A proline at the start of a short helix presents its nonpolar ring in the middle of this site on the dTTP/UTP pyrophosphatase of Dictyoglomus turgidum. An isoleucine, a tyrosine and a strand lie on one side of it, and loops rich in charged residues lie on the other. The binder is a 63-residue minibinder made of two helices joined by a loop. All structures and binding outcomes here are computed, and none has been checked by experiment.

Target sequence: MRKEIILASNSPRRIYLLGQIGIDFKVVSPNVEEEGNSERRSPVDIVKSNALKKVQKVAEEYRNAIIIGADTVVVLDGEIIGKPKDERDAIRILKRLRDRYHFVFSGVAVMETPEEKVLTSVVRSKVKMRDYSDEEIERYVATGEPMDKAGAYGIQGKGALLVEKIEGDYYNIVGLPLVRLNSLLNRFGYSLL

Starting binder: SAEEEQARFDREVEELEEKYAQELAKYAKDPAKFNRVYARFSKEKKKIYFAHMRRLREIEAAQ

Backbone model:
């Protein structure tokens, strides 16, 4: 008998991605404090740790489930670029990313309860931003779209017009690396295809 | 303070995401309905951002 699948995230993008591949799942808020920038930890360690914290928190209440957690960061020159604090900050971030490569890291964690077996993985994608104009930045920021997104852009929606090319997993950039997630779920006996 | 306002904003966004998460999940396999709910979420989030920016400007002006 398959256990119920729980997404330990309130992220609309992750909910969309899981729904896209046809999984039946429920959403449970992890309500954990996430680690952001740290001089002592790499982006890989941060996203892995944050994803793990989310599944561990949900596991406390859901004792017969497969629990999925994820965390995503944007990295430029080794620095994690968070969500913009205001429109001026969004403009600054987009100018920093302009005509350059940056990386997107997601940590993925899958935990089975009550056994508490857990697997984690980290996925990296590379993104080249276009040499967009100051006016394009201002118009994009005015849409409000960047204000809830790490790196002040989303590759879905209008932010797609700012991205020149990507290398690696597109779904990782959106916020949930589906192929890697499937690989982890297979380790728990779940086959999505 | 700006720090206190940032914390309040972060909490508002978390609460808004939680408010919409169950309805979004309900329609996860229905793109038309999902997109309608997401549009409502996005509109409310935009209002929260504009209010946050207004409060930050007021804090800056008081300094």
């Amino acid at each position: 008998m398959r256990k119920e699948i729980i997404l330990a995230s309130n992220s609309p993008r992750r909910i969309y991605l899981l729904g896209q591949i046809g999984i039946d799942f429920k959403v449970v808020s992890p309500n954990v404090e996430e680690e952001g920038n740290s001089e002592r930890r790499s982006p890989v360690d941060i996203v892995k740790s944050n994803a793990l914290k989310k599944v561990q928190k949900v596991a406390e209440e859901y004792r017969n489930a497969i629990i999925i957690g994820a965390d995503t960061v944007v990295v430029l020159d080794g620095e994690i670029i968070g969500k913009p604090k205001d429109e001026r900050d969004a403009i600054r971030i987009l100018k920093r990313l302009r005509d350059r490569y940056h990386f997107v890291f997601s940590g993925v964690a899958v935990m089975e309860t009550p056994e508490e077996k857990v697997l984690t993985s980290v996925v990296r994608s590379k993104v080249k931003m276009r040499d967009y104009s100051d006016e394009e930045i201002e118009r994009y920021v005015a849409t409000g779209e960047p204000m809830d997104k790490a790196g002040a852009y989303g590759i879905q929606g209008k932010g797609a017009l700012l991205v020149e090319k990507i290398e690696g997993d597109y779904y990782n950039i959106v916020g949930l690396p589906l192929v890697r997630l499937n690989s982890l779920l297979n380790r728990f006996g779940y086959s999505l295809l | 303070s700006a720090e206190e306002e940032q914390a309040r904003f972060d909490r508002e966004v978390e609460e808004l995401e939680e408010k919409y998460a169950q309805e979004l999940a309900k329609y996860a396999k229905d793109p038309a309905k999902f997109n309608r709910v997401y549009a409502r979420f996005s509109k409310e989030k935009k209002k929260i951002y504009f209010a946050h920016m207004r409060r930050l400007r007021e804090i800056e002006a008081a300094q």

The proline is target P12, and binder L24, Y38 and F41 gather around it. Each variant makes one substitution in the reference, meaning the best design so far, and is compared with it.

The A21->I variant's predicted affinity for the target decreases. In helix 1, the alanine rests against target N10. Isoleucine keeps that contact and reaches target I15, which binder F34 now also touches, but binder L24 loses I15. The branched side chain may be displacing a well-seated neighbor.

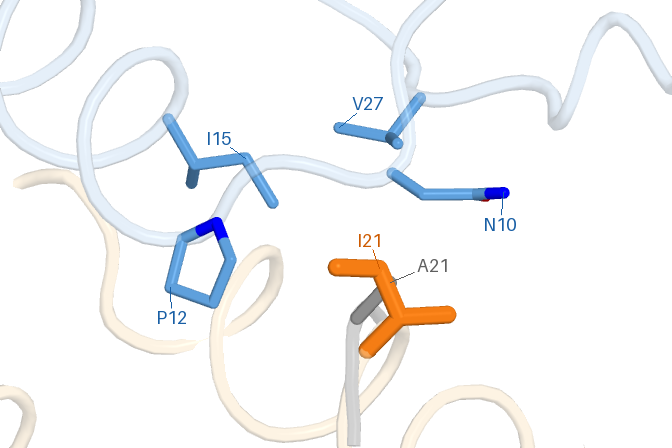
A21->I near target N10, P12, I15 and V27, with the old side chain gray, the new one orange and target residues blue. Each close-up shows one of several predicted models, with close polar atoms joined by dashes; the text follows the consensus of the predictions, so the two can differ.

With A25->I, modelled binding comes out far weaker than for the reference. The alanine's methyl group meets target V27, whereas the isoleucine variant cannot be placed reliably on the target. Helix 1 probably runs too close to the strand here to admit a bulky side chain.

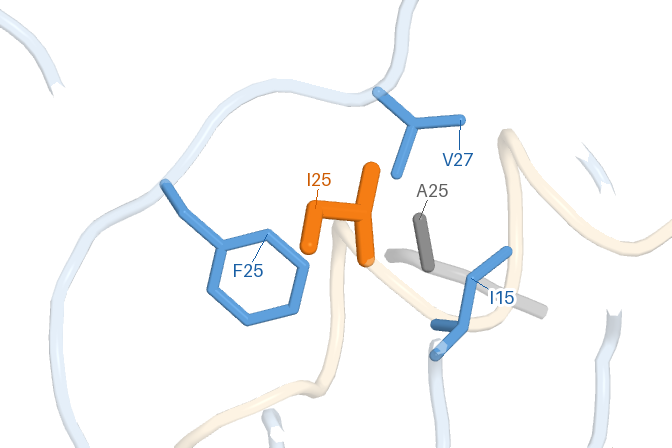
A25->I beside target I15, F25 and V27.

V13->I seems to help predicted binding, and this variant becomes the reference. Valine makes no consistent contact, but the longer isoleucine reaches target D148. Binder F9 settles against target M147 and D148, and binder E17 against P12. These gains apparently outweigh the loss of binder K45's packing with D148 and binder K46's hydrogen bond to the target T143 backbone.

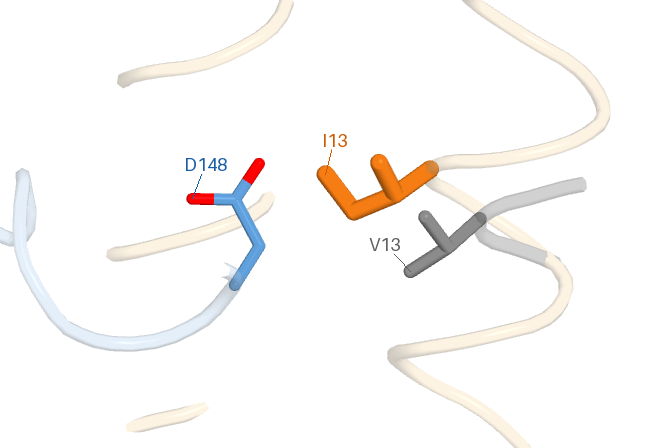
V13->I with target D148.

For I13->R, the computed affinity decreases. Arginine might seem a natural partner for target D148, yet it finds no lasting contact, and the packing just gained by binder F9 and E17 disappears. New contacts from binder E18 to target S29 and binder K29 to the target G22 backbone do not compensate. Compact nonpolar packing appears more useful here than an opposite charge.

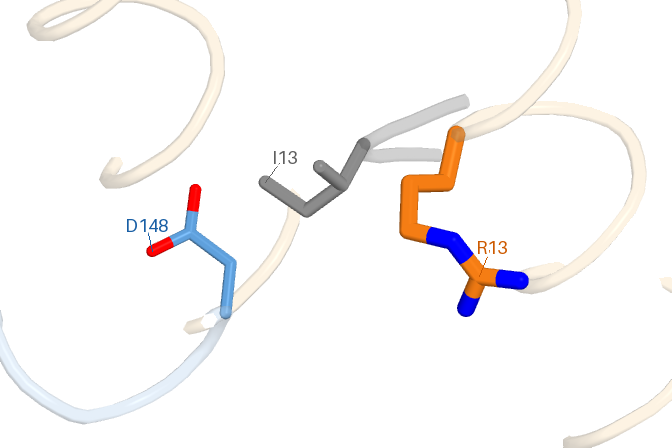
I13->R with target D148.

With Q22->L, predicted binding is weaker than for the reference. The glutamine hydrogen-bonds to the backbone of target V27. Leucine has no polar group to offer and only grazes that residue. Although binder K29 gains a hydrogen bond to the target G22 backbone, the bond to the strand seems to be worth more.

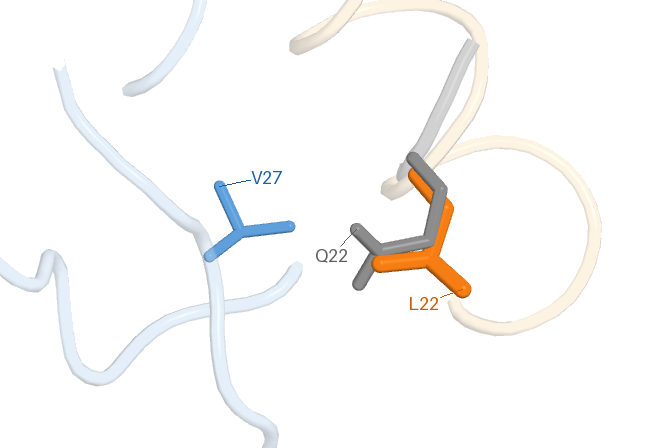
Q22->L with target V27.

Y49->R, in helix 2, seems not to matter for modelled binding, so the reference keeps its tyrosine. That ring lies against target G144. Arginine retains this contact, adds target E145 and forms a salt bridge with D148, while binder E17 no longer sits near D148's like charge. However, the arginine comes close to the positive target K149, which may cancel the benefit.

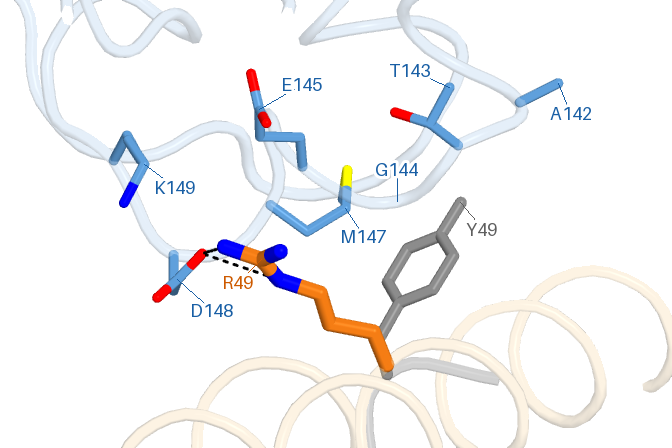
Y49->R beside target G144, E145, D148 and K149.

The R57->V variant's predicted affinity decreases. Arginine forms a salt bridge with target E87, and the short, uncharged valine has no steady partner. Binder F9 also loses target M147, though binder K45 regains its packing with D148. The salt bridge probably helps hold down this end of helix 2.

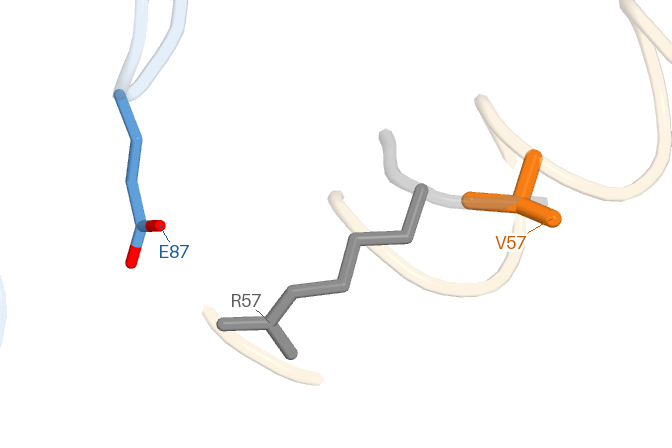
R57->V with target E87.

With M53->N, computed binding is about equal to that of the reference, which stays unchanged. Methionine touches target E87 and M147, while asparagine just brushes E87, and binder F9 loses M147 and D148. Neighbors may make up the difference: binder Y49 now contacts and hydrogen-bonds to E87, and binder K45 leans on D148.

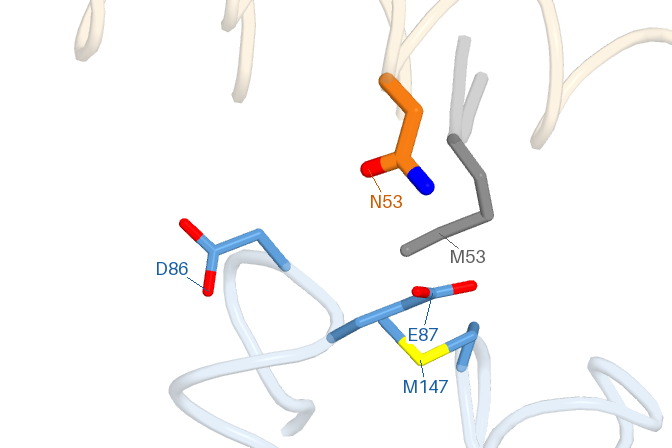
M53->N near target D86, E87 and M147.

M53->H seems to hurt predicted binding. Histidine stays against target E87 and adds a hydrogen bond to it, but gives up M147. Asparagine also loses M147, so that alone cannot explain the result. The difference may be that histidine brings none of the compensating contacts from neighboring residues.

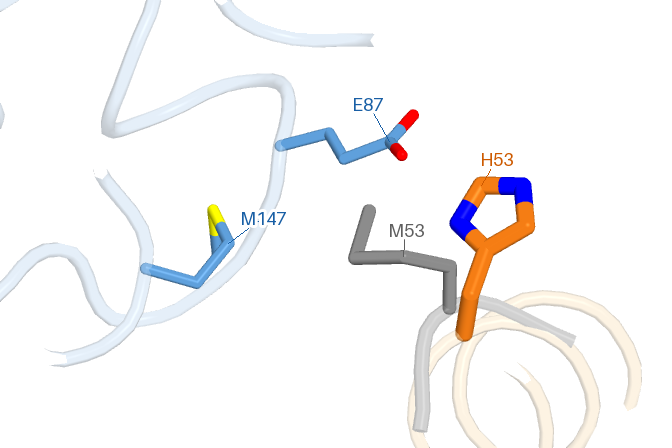
M53->H with target E87 and M147.

The A25->Y variant's modelled affinity decreases sharply. A large ring replaces the methyl group facing target V27, and no dependable bound arrangement emerges. As with isoleucine, lack of room is the likely cause.

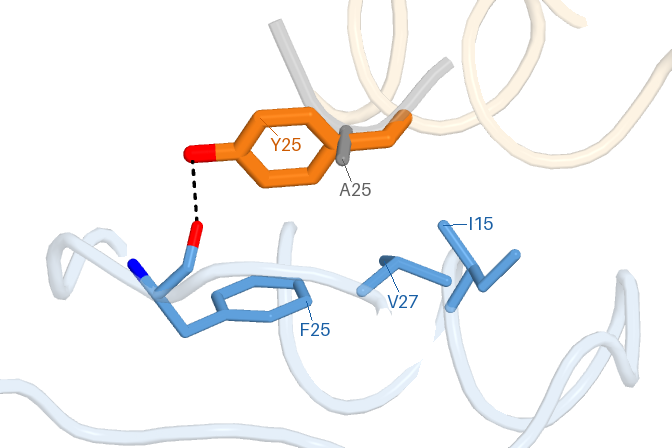
A25->Y beside target I15, F25 and V27.

With F41->Y, predicted binding comes out about level with the reference, and phenylalanine stays. Either ring lies against target P12, a good match because proline packs well with aromatic faces. The added hydroxyl finds no partner and seems to cost nothing.

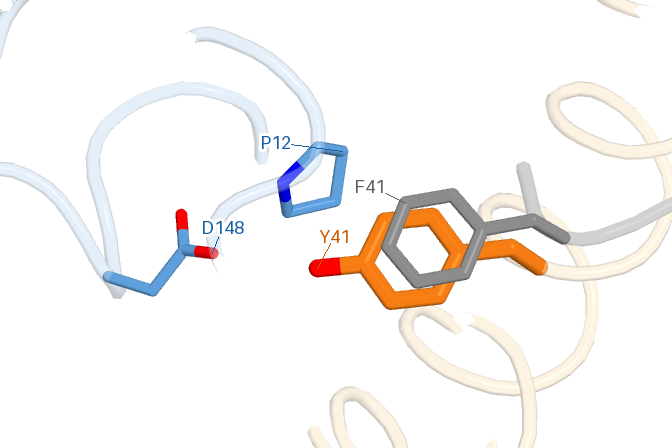
F41->Y near target P12 and D148.

L24->V seems to hurt computed binding badly. Leucine spans target P12 and I15, and with valine the binder's placement becomes uncertain. Valine is also nonpolar, but it is shorter and less comfortable in a helix, so it probably cannot fill the center of this hydrophobic patch.

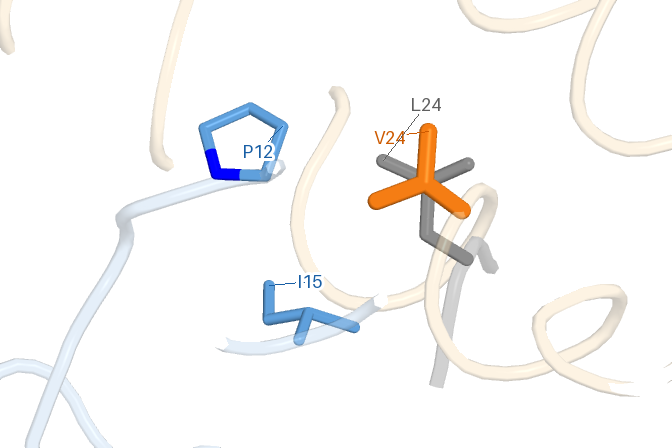
L24->V with target P12 and I15.

The Q6->N variant's predicted affinity increases, making it the new reference. Glutamine only skims target P84, K85 and M147. Asparagine, one methylene shorter, hydrogen-bonds to the K85 backbone, and binder D10 gains a salt bridge with target K83. The shorter amide appears to let the start of helix 1 engage this loop.

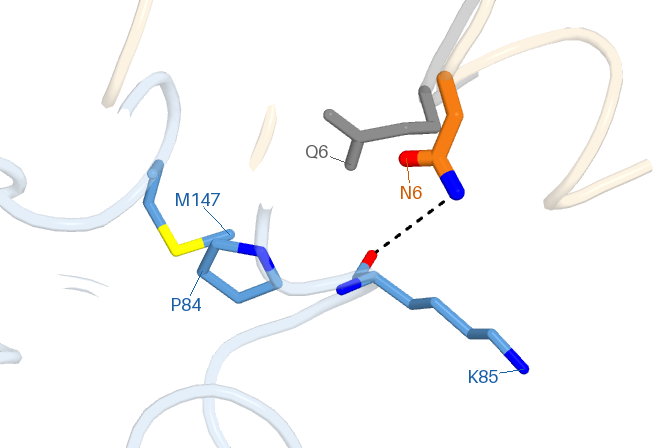
Q6->N near target P84, K85 and M147.

With F50->L, modelled binding is about the same as for the reference, so the substitution is not kept. Both side chains make only glancing contact with target A142 and T143. At this edge of the interface, the ring seems to offer little that leucine cannot.

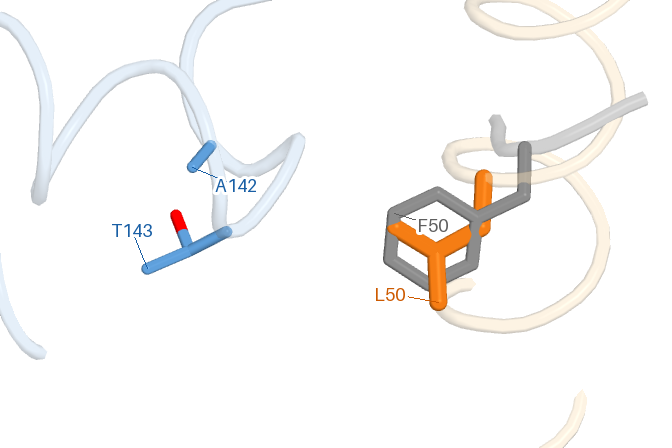
F50->L with target A142 and T143.

A25->L seems to hurt predicted binding. Leucine extends the alanine's contact with target V27 to F25 and K26, and binder K29 gains the target G22 backbone and I23. But binder L24 loses target I15, and binder A28 loses F25. Leucine is accommodated more readily than isoleucine or tyrosine, yet its bulk still appears to push neighbors out of place.

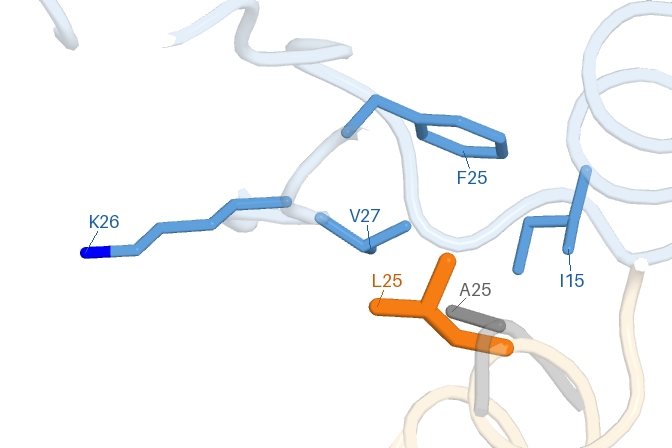
A25->L beside target I15, F25, K26 and V27.

For Y38->E, computed affinity falls steeply. The tyrosine ring sits against target P12, which glutamate hardly reaches. The likely cost is twofold: aromatic packing is lost, and a charge is placed beside a nonpolar patch.

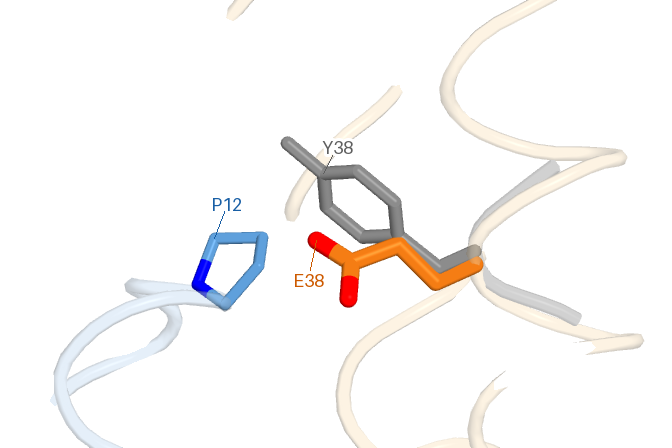
Y38->E with target P12.

With Y49->Q, predicted binding comes out stronger, and the variant replaces the reference. By this stage the tyrosine touches target G144, E145 and D148 and hydrogen-bonds to D148. Glutamine packs less widely, but keeps the G144 contact and the D148 bond and adds a bond to the G144 backbone. Binder K46 also recovers its bond to the target T143 backbone. A neutral amide may suit this loop because it offers hydrogen bonds without putting a positive charge near target K149, as arginine does.

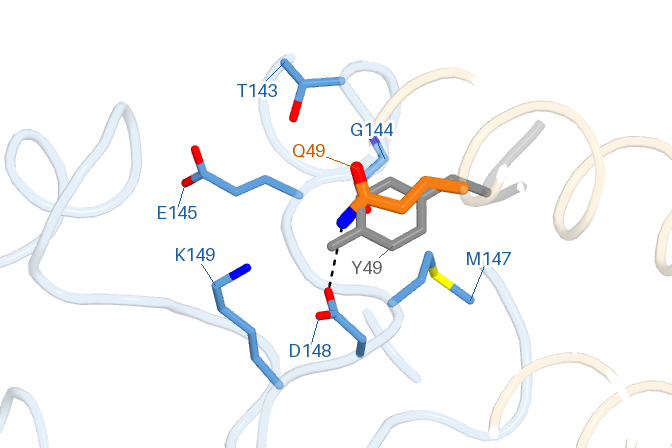
Y49->Q beside target T143, G144, E145, D148 and K149.

E60->A seems not to matter for modelled binding, and the glutamate is retained. Its salt bridge with target R88 disappears, and alanine makes no regular contact in its place. This pair lies near the end of helix 2, where exposure to water may leave it with little to contribute.

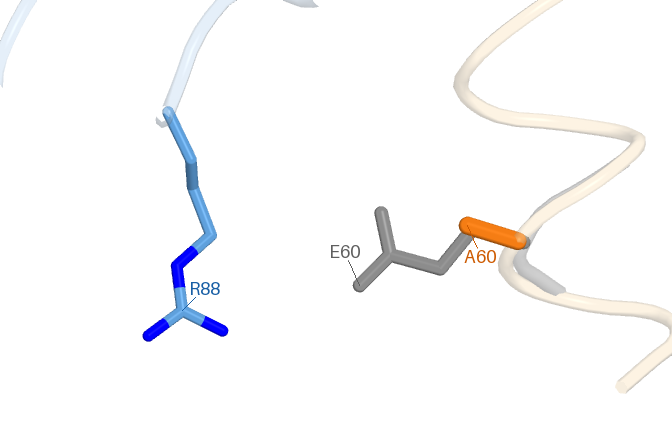
E60->A with target R88.

The best design overall carries V13->I, Q6->N and Y49->Q. It is predicted to bind far better than the starting binder, and its interface is modelled with confidence.

Final binder: SAEEENARFDREIEELEEKYAQELAKYAKDPAKFNRVYARFSKEKKKIQFAHMRRLREIEAAQ

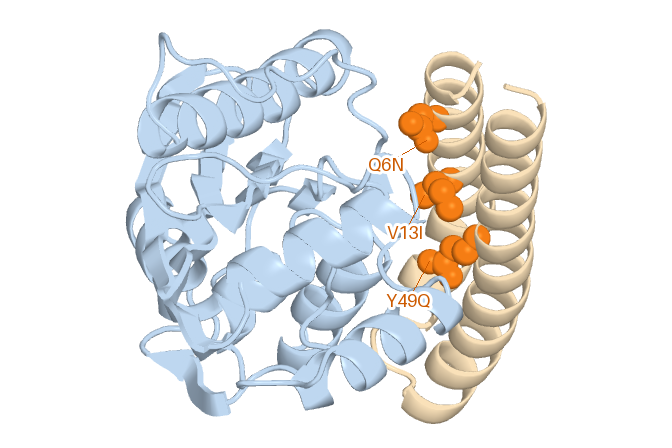
The final complex, with the target pale blue, the binder pale orange and the side chains that differ from the start as orange spheres.

The predictions favor a closely fitted nonpolar core around target P12 and I15, with leucine at binder position 24 and aromatic rings at 38 and 41, where position 41 accepts phenylalanine or tyrosine. Beside this core, they favor alanine at binder positions 21 and, above all, 25, along with a glutamine at 22 that bonds to the target V27 backbone.

Along the charged loops, the predictions favor isoleucine at binder position 13 near target D148, asparagine at 6 for the K85 backbone, glutamine at 49 for G144 and D148, and arginine at 57 for E87. Binder position 53 takes methionine or asparagine more readily than histidine, and positions 50 and 60 tolerate the smaller side chains tried. The changes to avoid are extra bulk at 21 or 25, a shorter side chain at 24, an acid at 38, arginine at 13, and nonpolar replacements at 22 or 57. An added contact is expected to help only when the side chain fits without unseating the more important contacts around it.